Mutating a minibinder against a GyrI-like domain-containing protein from Chitinibacter

Target sequence: MGHVRLVDFPGALLHGIDLITTRREGRCFRDIPRAWQRAIDNGSLIGLPHRVSSPLPLFGVVHDVSCVAEQFHYLLGAEVSAQAPAPPAGYRALQLPAGRYAVWQTEPPTEAGELTSAIMAGWEGLTAWLPSQQLQRAAGPDFEFYDARFDTAGTLELWLPVEPQLS

Starting binder sequence: GRFRFFLFFSRRFAFDVVRGVSDEELKELFLRIFEEMEKRAEKSDSERRERIFDWFAELFDLLERGSDPEELRELLAEFDRVL

Structure prediction before any mutation:
Amino acid sequence: MGHVRLVDFPGALLHGIDLITTRREGRCFRDIPRAWQRAIDNGSLIGLPHRVSSPLPLFGVVHDVSCVAEQFHYLLGAEVSAQAPAPPAGYRALQLPAGRYAVWQTEPPTEAGELTSAIMAGWEGLTAWLPSQQLQRAAGPDFEFYDARFDTAGTLELWLPVEPQLS
Amino acid sequence: GRFRFFLFFSRRFAFDVVRGVSDEELKELFLRIFEEMEKRAEKSDSERRERIFDWFAELFDLLERGSDPEELRELLAEFDRVL
């Protein structure tokens, strides 16, 4: 597909705001945008020390998914120096693993409503594309990557860890 | 102005919810309502946006439960009246 590439990612140390949420009763669809809105309003990520770049890129990371109550962690954060000290109070460190990732670049929306459709198409497209490449989802976090293109055009990347399909 | 600034971060599981629904009319209506709510959230102040985020939770919950399309329309009508 024209939207997907394979990347050998060296990993990244993130510092960010970590929340626990769930798909149950649609709660993650309130909790995640609310966390982003509050962090943006409060300058919580702009003010984070040791960032490798600012104000972008930012990461939205799904990690530590549990089958219990459909619970998972979501971290909204930024890359910091590999030598950064422990994060400030209220923030958490998260190491994104080095490895192979399938990366989907979303279509630029012409209005806000189209962004959700583009993201949904991206996760759908990644899901359908992997078997055609003899790949499967690997262990580890998946994430959204927001760089300058998000600010200028509303496009972002979806990153999914992958590995060869095994029998 | 950064009009696309971060309002709509993460719809990570939106596809999984939508794909699990067999009623095509319900899915179509849901997507239209959700897109309208997103547009309004973008144009709203922060406090109003937080109330809209509560409606996102309710909207996805209704969809995942396989609710009647009329329940989605009622939610939109209530949204129009109060927001």

Nothing here is measured at the bench: every structure and every effect on binding comes from computational prediction.

Phe5Trp + Phe60Met versus the incumbent (the best design so far, here the starting binder): predicted weaker. Phe5, in the binder's N-terminal loop, rests against target Ile40, whereas Trp5 finds no lasting partner. In helix 3, Met60 keeps the contact that Phe60 has with target Phe29. Binder Phe9 also leaves target Trp36, Tyr146 and Phe150, while binder Phe8 picks up Trp36 and Ile40. The loop rearrangement may be costly, but the two mutations cannot be separated.

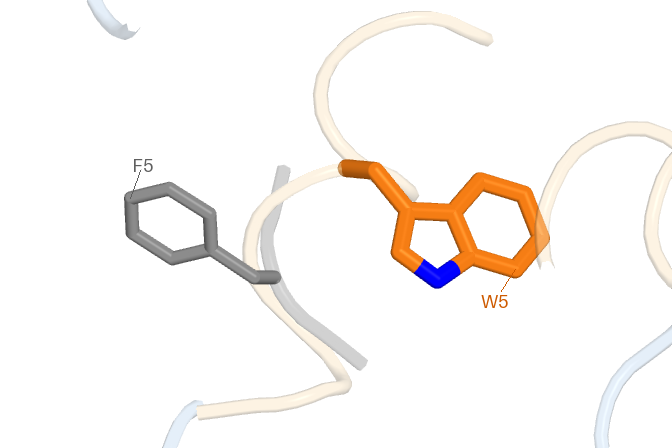
Phe5Trp with the old binder overlaid on the new pose, old side chain gray and new one orange; target residues, blue in the close-ups, are too distant to be drawn here. Here and below, any dashes link polar atoms that lie close in one sampled model; the text counts only contacts that most of the models share.

For Phe60Trp, predicted binding deteriorates sharply relative to the incumbent. Trp60 still meets target Phe29, but the binder's loop loses its contacts from Phe9 to target Phe150 and from Ser10 to target Ile32. The larger indole ring may fit poorly here and disturb the seating of other residues.

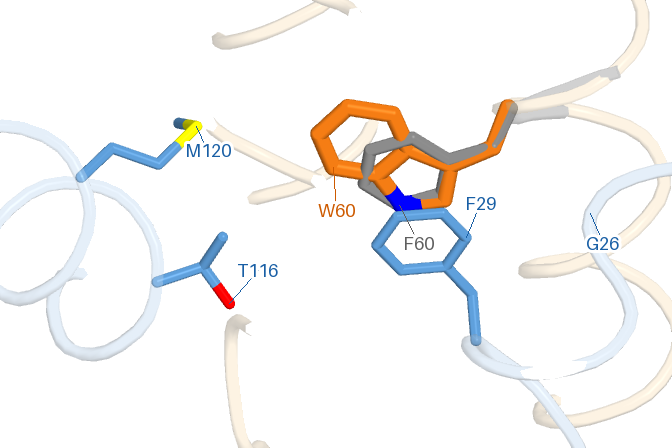
Phe60Trp with target Gly26, Phe29, Thr116 and Met120.

The mutant Arg11Gly + Glu35Lys is classed as affinity-enhancing in the prediction. Arg11, at the start of binder helix 1, lies against target Thr116; Gly11 only grazes target Ile119, Met120 and Trp123. In helix 2, Lys35 retains the contact of Glu35 with target Gly113 and adds salt bridges to target Glu111 and Glu114. Placing a positive charge beside this acidic pair is a plausible source of the gain, though removing the bulky arginine may contribute. Both mutations are carried forward.

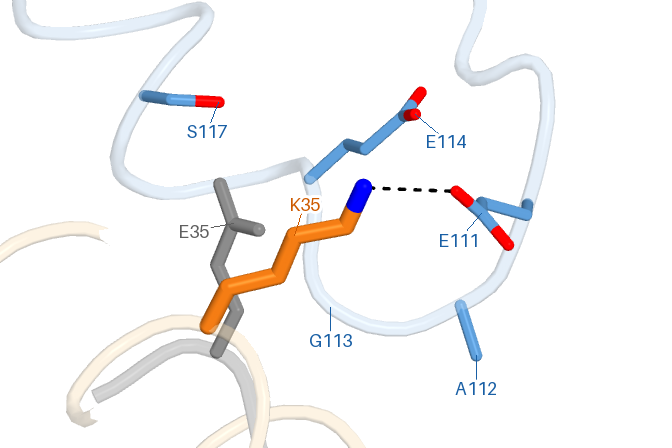
Glu35Lys with target Glu111, Ala112, Gly113, Glu114 and Ser117.

Modelling places Phe3Asn + Arg49Gln level with the incumbent. In the binder's loop, Phe3 contacts target Phe150 and Asp151, while Asn3 sits by target Ile40 instead. In helix 3, Arg49 hydrogen-bonds to target Gln37, which the shorter Gln49 scarcely reaches. The contacts do not explain why these losses cost so little. The incumbent stays.

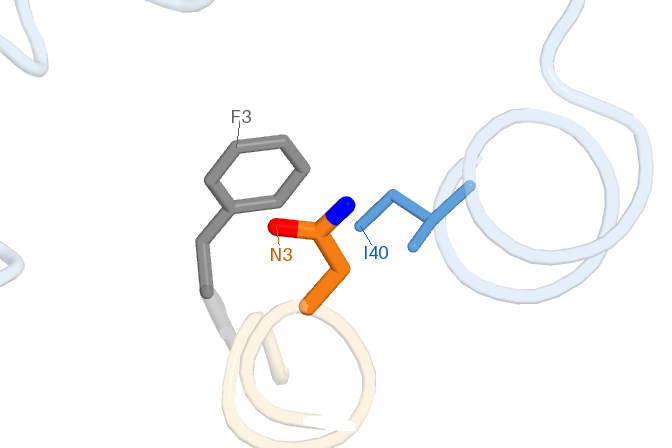
Phe3Asn with target Ile40, the old binder overlaid on the new pose.

The computed verdict on Phe9Leu is inconsequential. In the incumbent's loop, Phe9 only brushes target Ile32, Tyr74 and Glu144. Leu9 settles against target Phe29, Pro33 and Thr116, but this different placement brings no advantage, and the mutation is not kept.

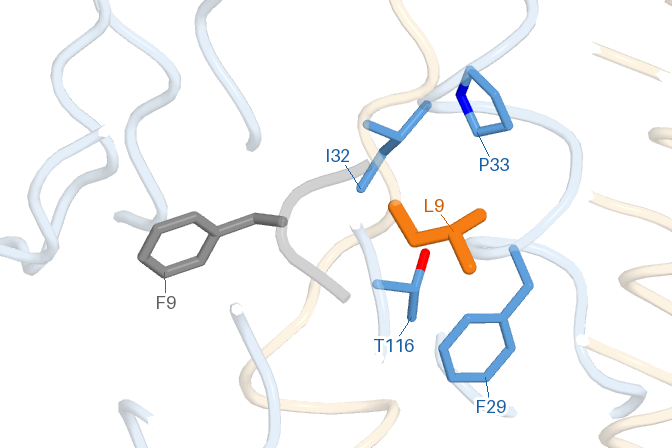
Phe9Leu with target Phe29, Ile32, Pro33 and Thr116, the old binder overlaid on the new pose.

For Arg12Lys + Phe53Tyr, the expected result is parity with the incumbent. In helix 1, Lys12 preserves both the salt bridge to target Asp142 and the contact with target Trp123, without the close approach of Arg12 to the like-charged target Arg137. In helix 3, Tyr53 covers the same target residues as Phe53 (Arg30, Pro33, Arg34 and Gln37) and adds a hydrogen bond to Gln37. Both changes conserve the main chemistry, which may be why little changes. Neither is kept.

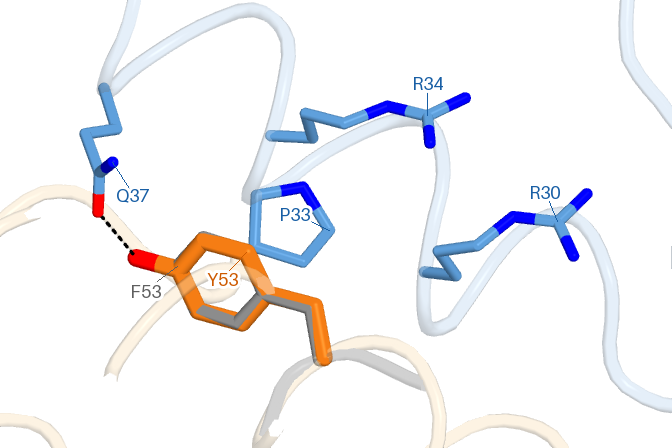
Phe53Tyr with target Arg30, Pro33, Arg34 and Gln37.

Phe6Ala + Phe13Ile versus the incumbent: predicted stronger. Loop residue Phe6 makes only glancing contact with target Pro33, whereas Ala6 lies against target Phe150, and binder Phe8 gains target Ile40. In helix 1, Ile13 occupies the same largely hydrophobic site as Phe13, formed by target Arg23, Phe29, Val62 and Phe72. Shedding an underused ring may let the loop settle, or isoleucine may fit its site better. The pair joins the incumbent.

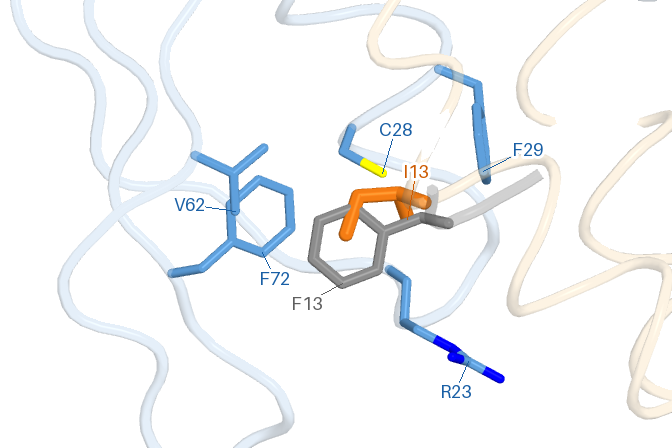
Phe13Ile with target Arg23, Cys28, Phe29, Val62 and Phe72.

With Phe9Ile + Glu50Ser, predicted binding is essentially unchanged. Phe9 now lies against target Phe29, Pro33 and Thr116, and Ile9 keeps the first two. In helix 3, Ser50 gives up the salt bridge from Glu50 to target Arg38 but hydrogen-bonds to target Arg34, perhaps in compensation. The incumbent stands.

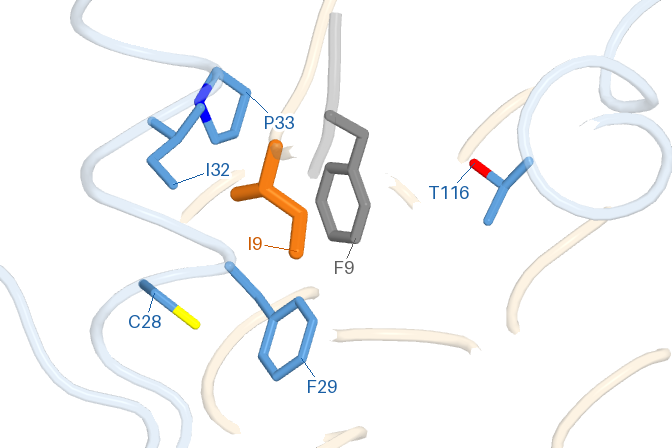
Phe9Ile with target Cys28, Phe29, Ile32, Pro33 and Thr116.

The mutant Val17Asp is classed as strongly affinity-reducing in the prediction. Val17, in helix 1, nestles against target Arg23 and Phe29. Asp17 holds neither, despite the arginine's opposite charge. The binder moves on the target, with its Phe8 losing target Ile40 and Phe150. A carboxylate is probably too costly to bury against the ring of Phe29.

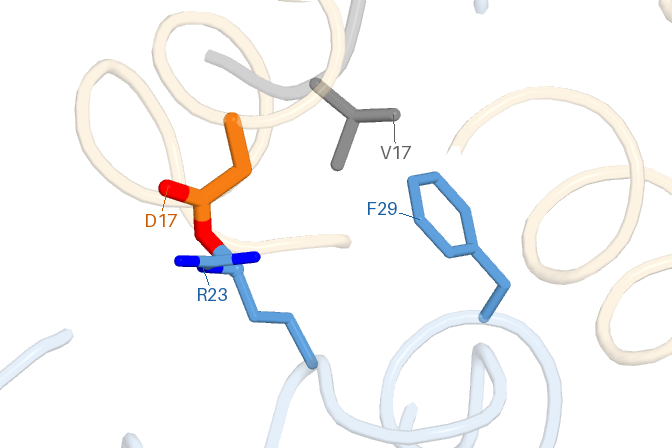
Val17Asp with target Arg23 and Phe29.

Modelling puts Glu38Asp + Asp54Tyr on a par with the incumbent. Glu38, in binder helix 2, hydrogen-bonds to target Thr116 and to the backbone of Leu115 and Thr116; the shorter Asp38 keeps only a contact with target Gly113. In helix 3, Tyr54 trades the salt bridge from Asp54 to target Arg34 for a hydrogen bond, and leans on target Arg30. The changes may offset each other or may both be minor. Neither is adopted.

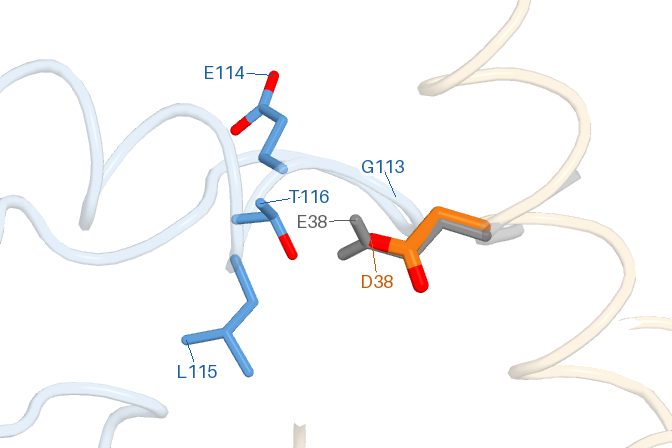
Glu38Asp with target Gly113, Glu114, Leu115 and Thr116.

The computed verdict on Phe9Trp is neutral. Trp9 keeps the contacts with target Phe29, Pro33 and Thr116 and adds hydrogen bonds to Thr116 and, through its own backbone, to target Tyr146. However, binder Phe3 loses target Phe150, and binder Ala14 loses target Phe29 and Met120. Position 9 appears to accept hydrophobic side chains of various sizes without preference, and Phe9 remains.

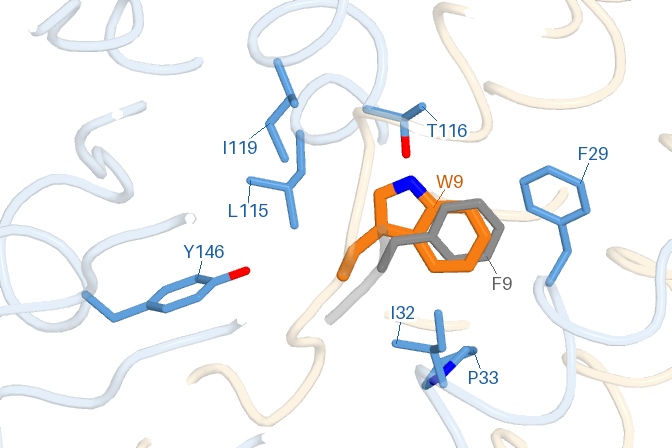
Phe9Trp with target Phe29, Ile32, Pro33, Leu115, Thr116, Ile119 and Tyr146.

For Ser10Pro, the expected result is a gain over the incumbent. Ser10, just ahead of binder helix 1, touches target Tyr74. Pro10 instead sets its ring against target Cys28, Phe29 and Ile32. Further along the loop, binder Arg2 gains contacts with target Phe150 and Gly154, including a hydrogen bond to the Phe150 backbone. Proline probably both suits this nonpolar patch and stiffens the entry into the helix. It is carried forward.

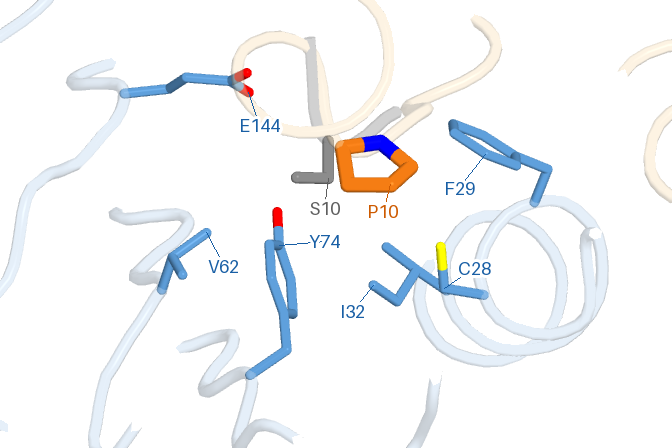
Ser10Pro with target Cys28, Phe29, Ile32, Val62, Tyr74 and Glu144.

Phe15Ala + Asp61Asn versus the incumbent: predicted weaker. Phe15, in helix 1, spans target Met120, Trp123 and Glu124, of which Ala15 reaches only Met120. In helix 3, Asn61 touches target Glu25 just as Asp61 does. The lost aromatic surface is the likelier cause, although the mutations are tested together.

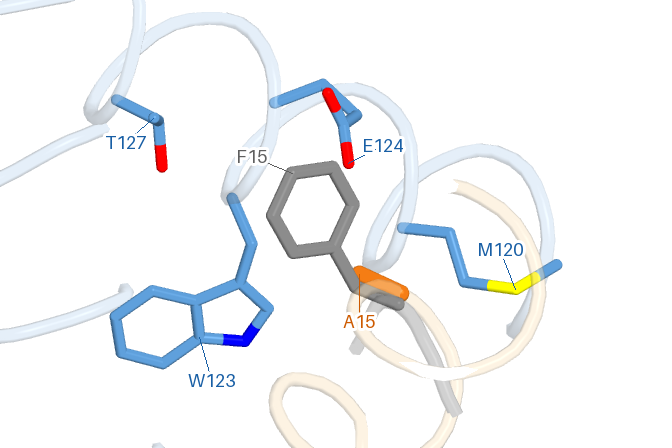
Phe15Ala with target Met120, Trp123, Glu124 and Thr127.

With Val17Ile + Leu31Tyr, predicted binding deteriorates. Ile17 keeps target Phe29 but loses the contact that Val17 makes with target Arg23, and binder Ile13 parts from target Val62. In helix 2, Tyr31 reaches target Ser117 and Met120, where Leu31 hardly meets Met120. Position 17 may have room for little more than valine, but the tyrosine could equally be responsible.

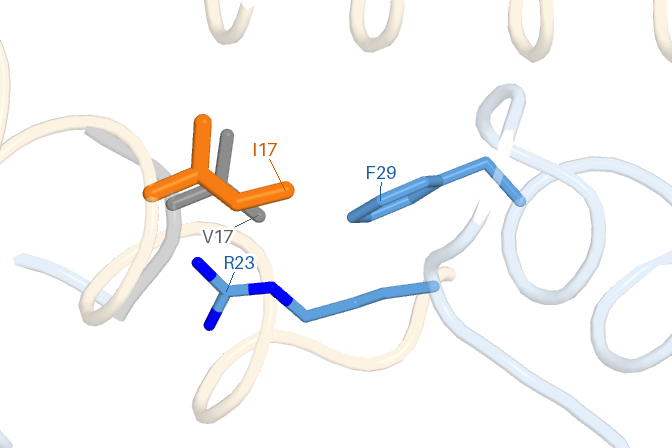
Val17Ile with target Arg23 and Phe29.

The mutant Arg19Ser + Asp61Asn is classed as affinity-neutral in the prediction. Neither arginine nor serine at position 19 of helix 1 engages the target consistently, and Asn61 again keeps the contact with target Glu25. Asp61Asn thus looks harmless, which points to Phe15Ala as the cause of the earlier loss. The incumbent is retained.

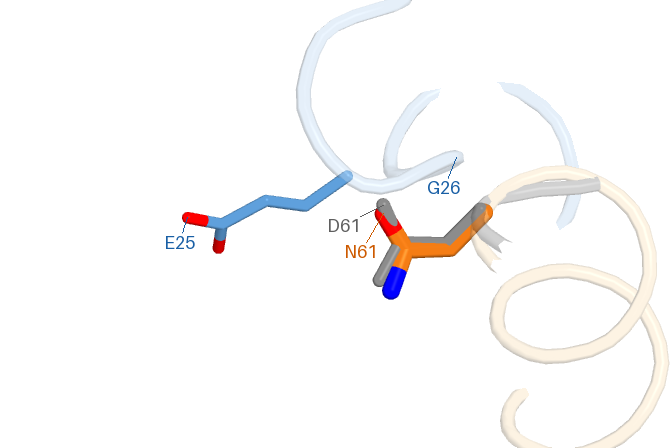
Asp61Asn with target Glu25 and Gly26.

Modelling places Glu50Ala below the incumbent. Here Glu50 forms salt bridges with both target Arg34 and Arg38, while Ala50 has only a faint contact with Arg34. Since the earlier mutant carrying Ser50 holds level and hydrogen-bonds to Arg34, the likely need is a polar partner for these arginines, not strictly a negative charge.

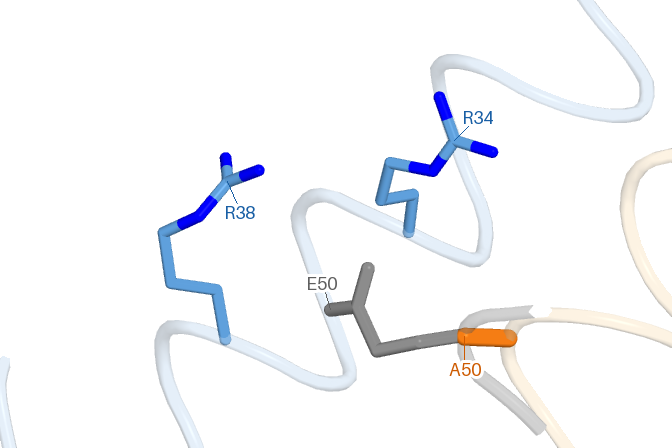
Glu50Ala with target Arg34 and Arg38.

The computed verdict on Phe8Met + Glu64Trp is detrimental. Loop residue Phe8 sits among target Trp36, Ile40, Tyr146 and Phe150; Met8 keeps only Trp36 and Tyr146, and binder Arg2 loses Phe150 and Gly154. In helix 3, Glu64 forms a salt bridge with target Arg23, albeit near the like-charged target Glu70, whereas Trp64 makes no sustained contact. Either the thinner hydrophobic packing or the lost ion pair could account for the drop.

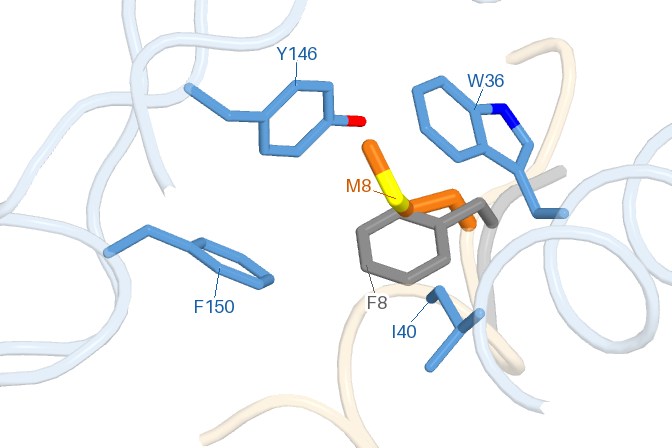
Phe8Met with target Trp36, Ile40, Tyr146 and Phe150.

The best design overall is the last incumbent, carrying Phe6Ala + Ser10Pro + Arg11Gly + Phe13Ile + Glu35Lys. It is predicted to bind far better than the starting binder, with a confidently modelled interface.

Final binder sequence: GRFRFALFFPGRIAFDVVRGVSDEELKELFLRIFKEMEKRAEKSDSERRERIFDWFAELFDLLERGSDPEELRELLAEFDRVL

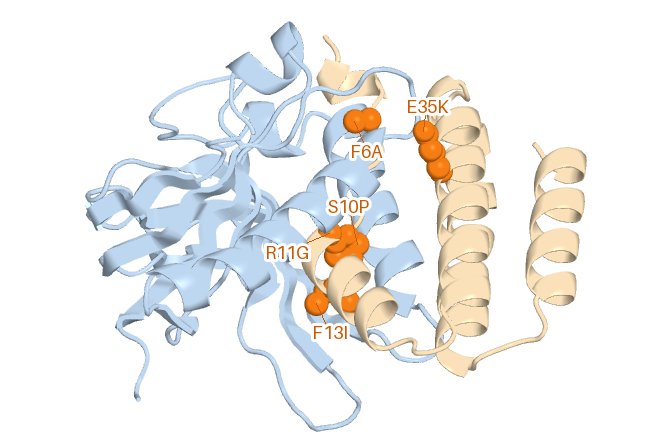
The final complex, with the target pale blue, the binder pale orange and side chains that differ from the start as orange spheres.

For this target, the predictions favor a hydrophobic center supplied by the binder's loop and helix 1. Binder Phe3 and Phe8 cover target Trp36, Ile40, Tyr146 and Phe150, although Phe3 appears replaceable in an earlier design. Around target Phe29, the preferred binder residues are proline at 10, isoleucine at 13, valine at 17 and phenylalanine at 60. A large ring at 15 suits target Met120 and Trp123, and phenylalanine or tyrosine serves at 53, over target Pro33. Small residues at 6 and 11 are favored, though each is tested only alongside another mutation. Position 9 tolerates a range of hydrophobic side chains.

Around this center, the predictions favor complementary polar groups on the binder: lysine at 35 for target Glu111 and Glu114, arginine or lysine at 12 for target Asp142, glutamate or another hydrogen-bonding residue at 50 for target Arg34 and Arg38, and possibly glutamate at 64 for target Arg23. They argue most strongly against aspartate at 17 and tryptophan at 60, and also against alanine at 50 and, less directly, at 15. Extra bulk or an added hydrogen bond does not by itself improve predicted binding.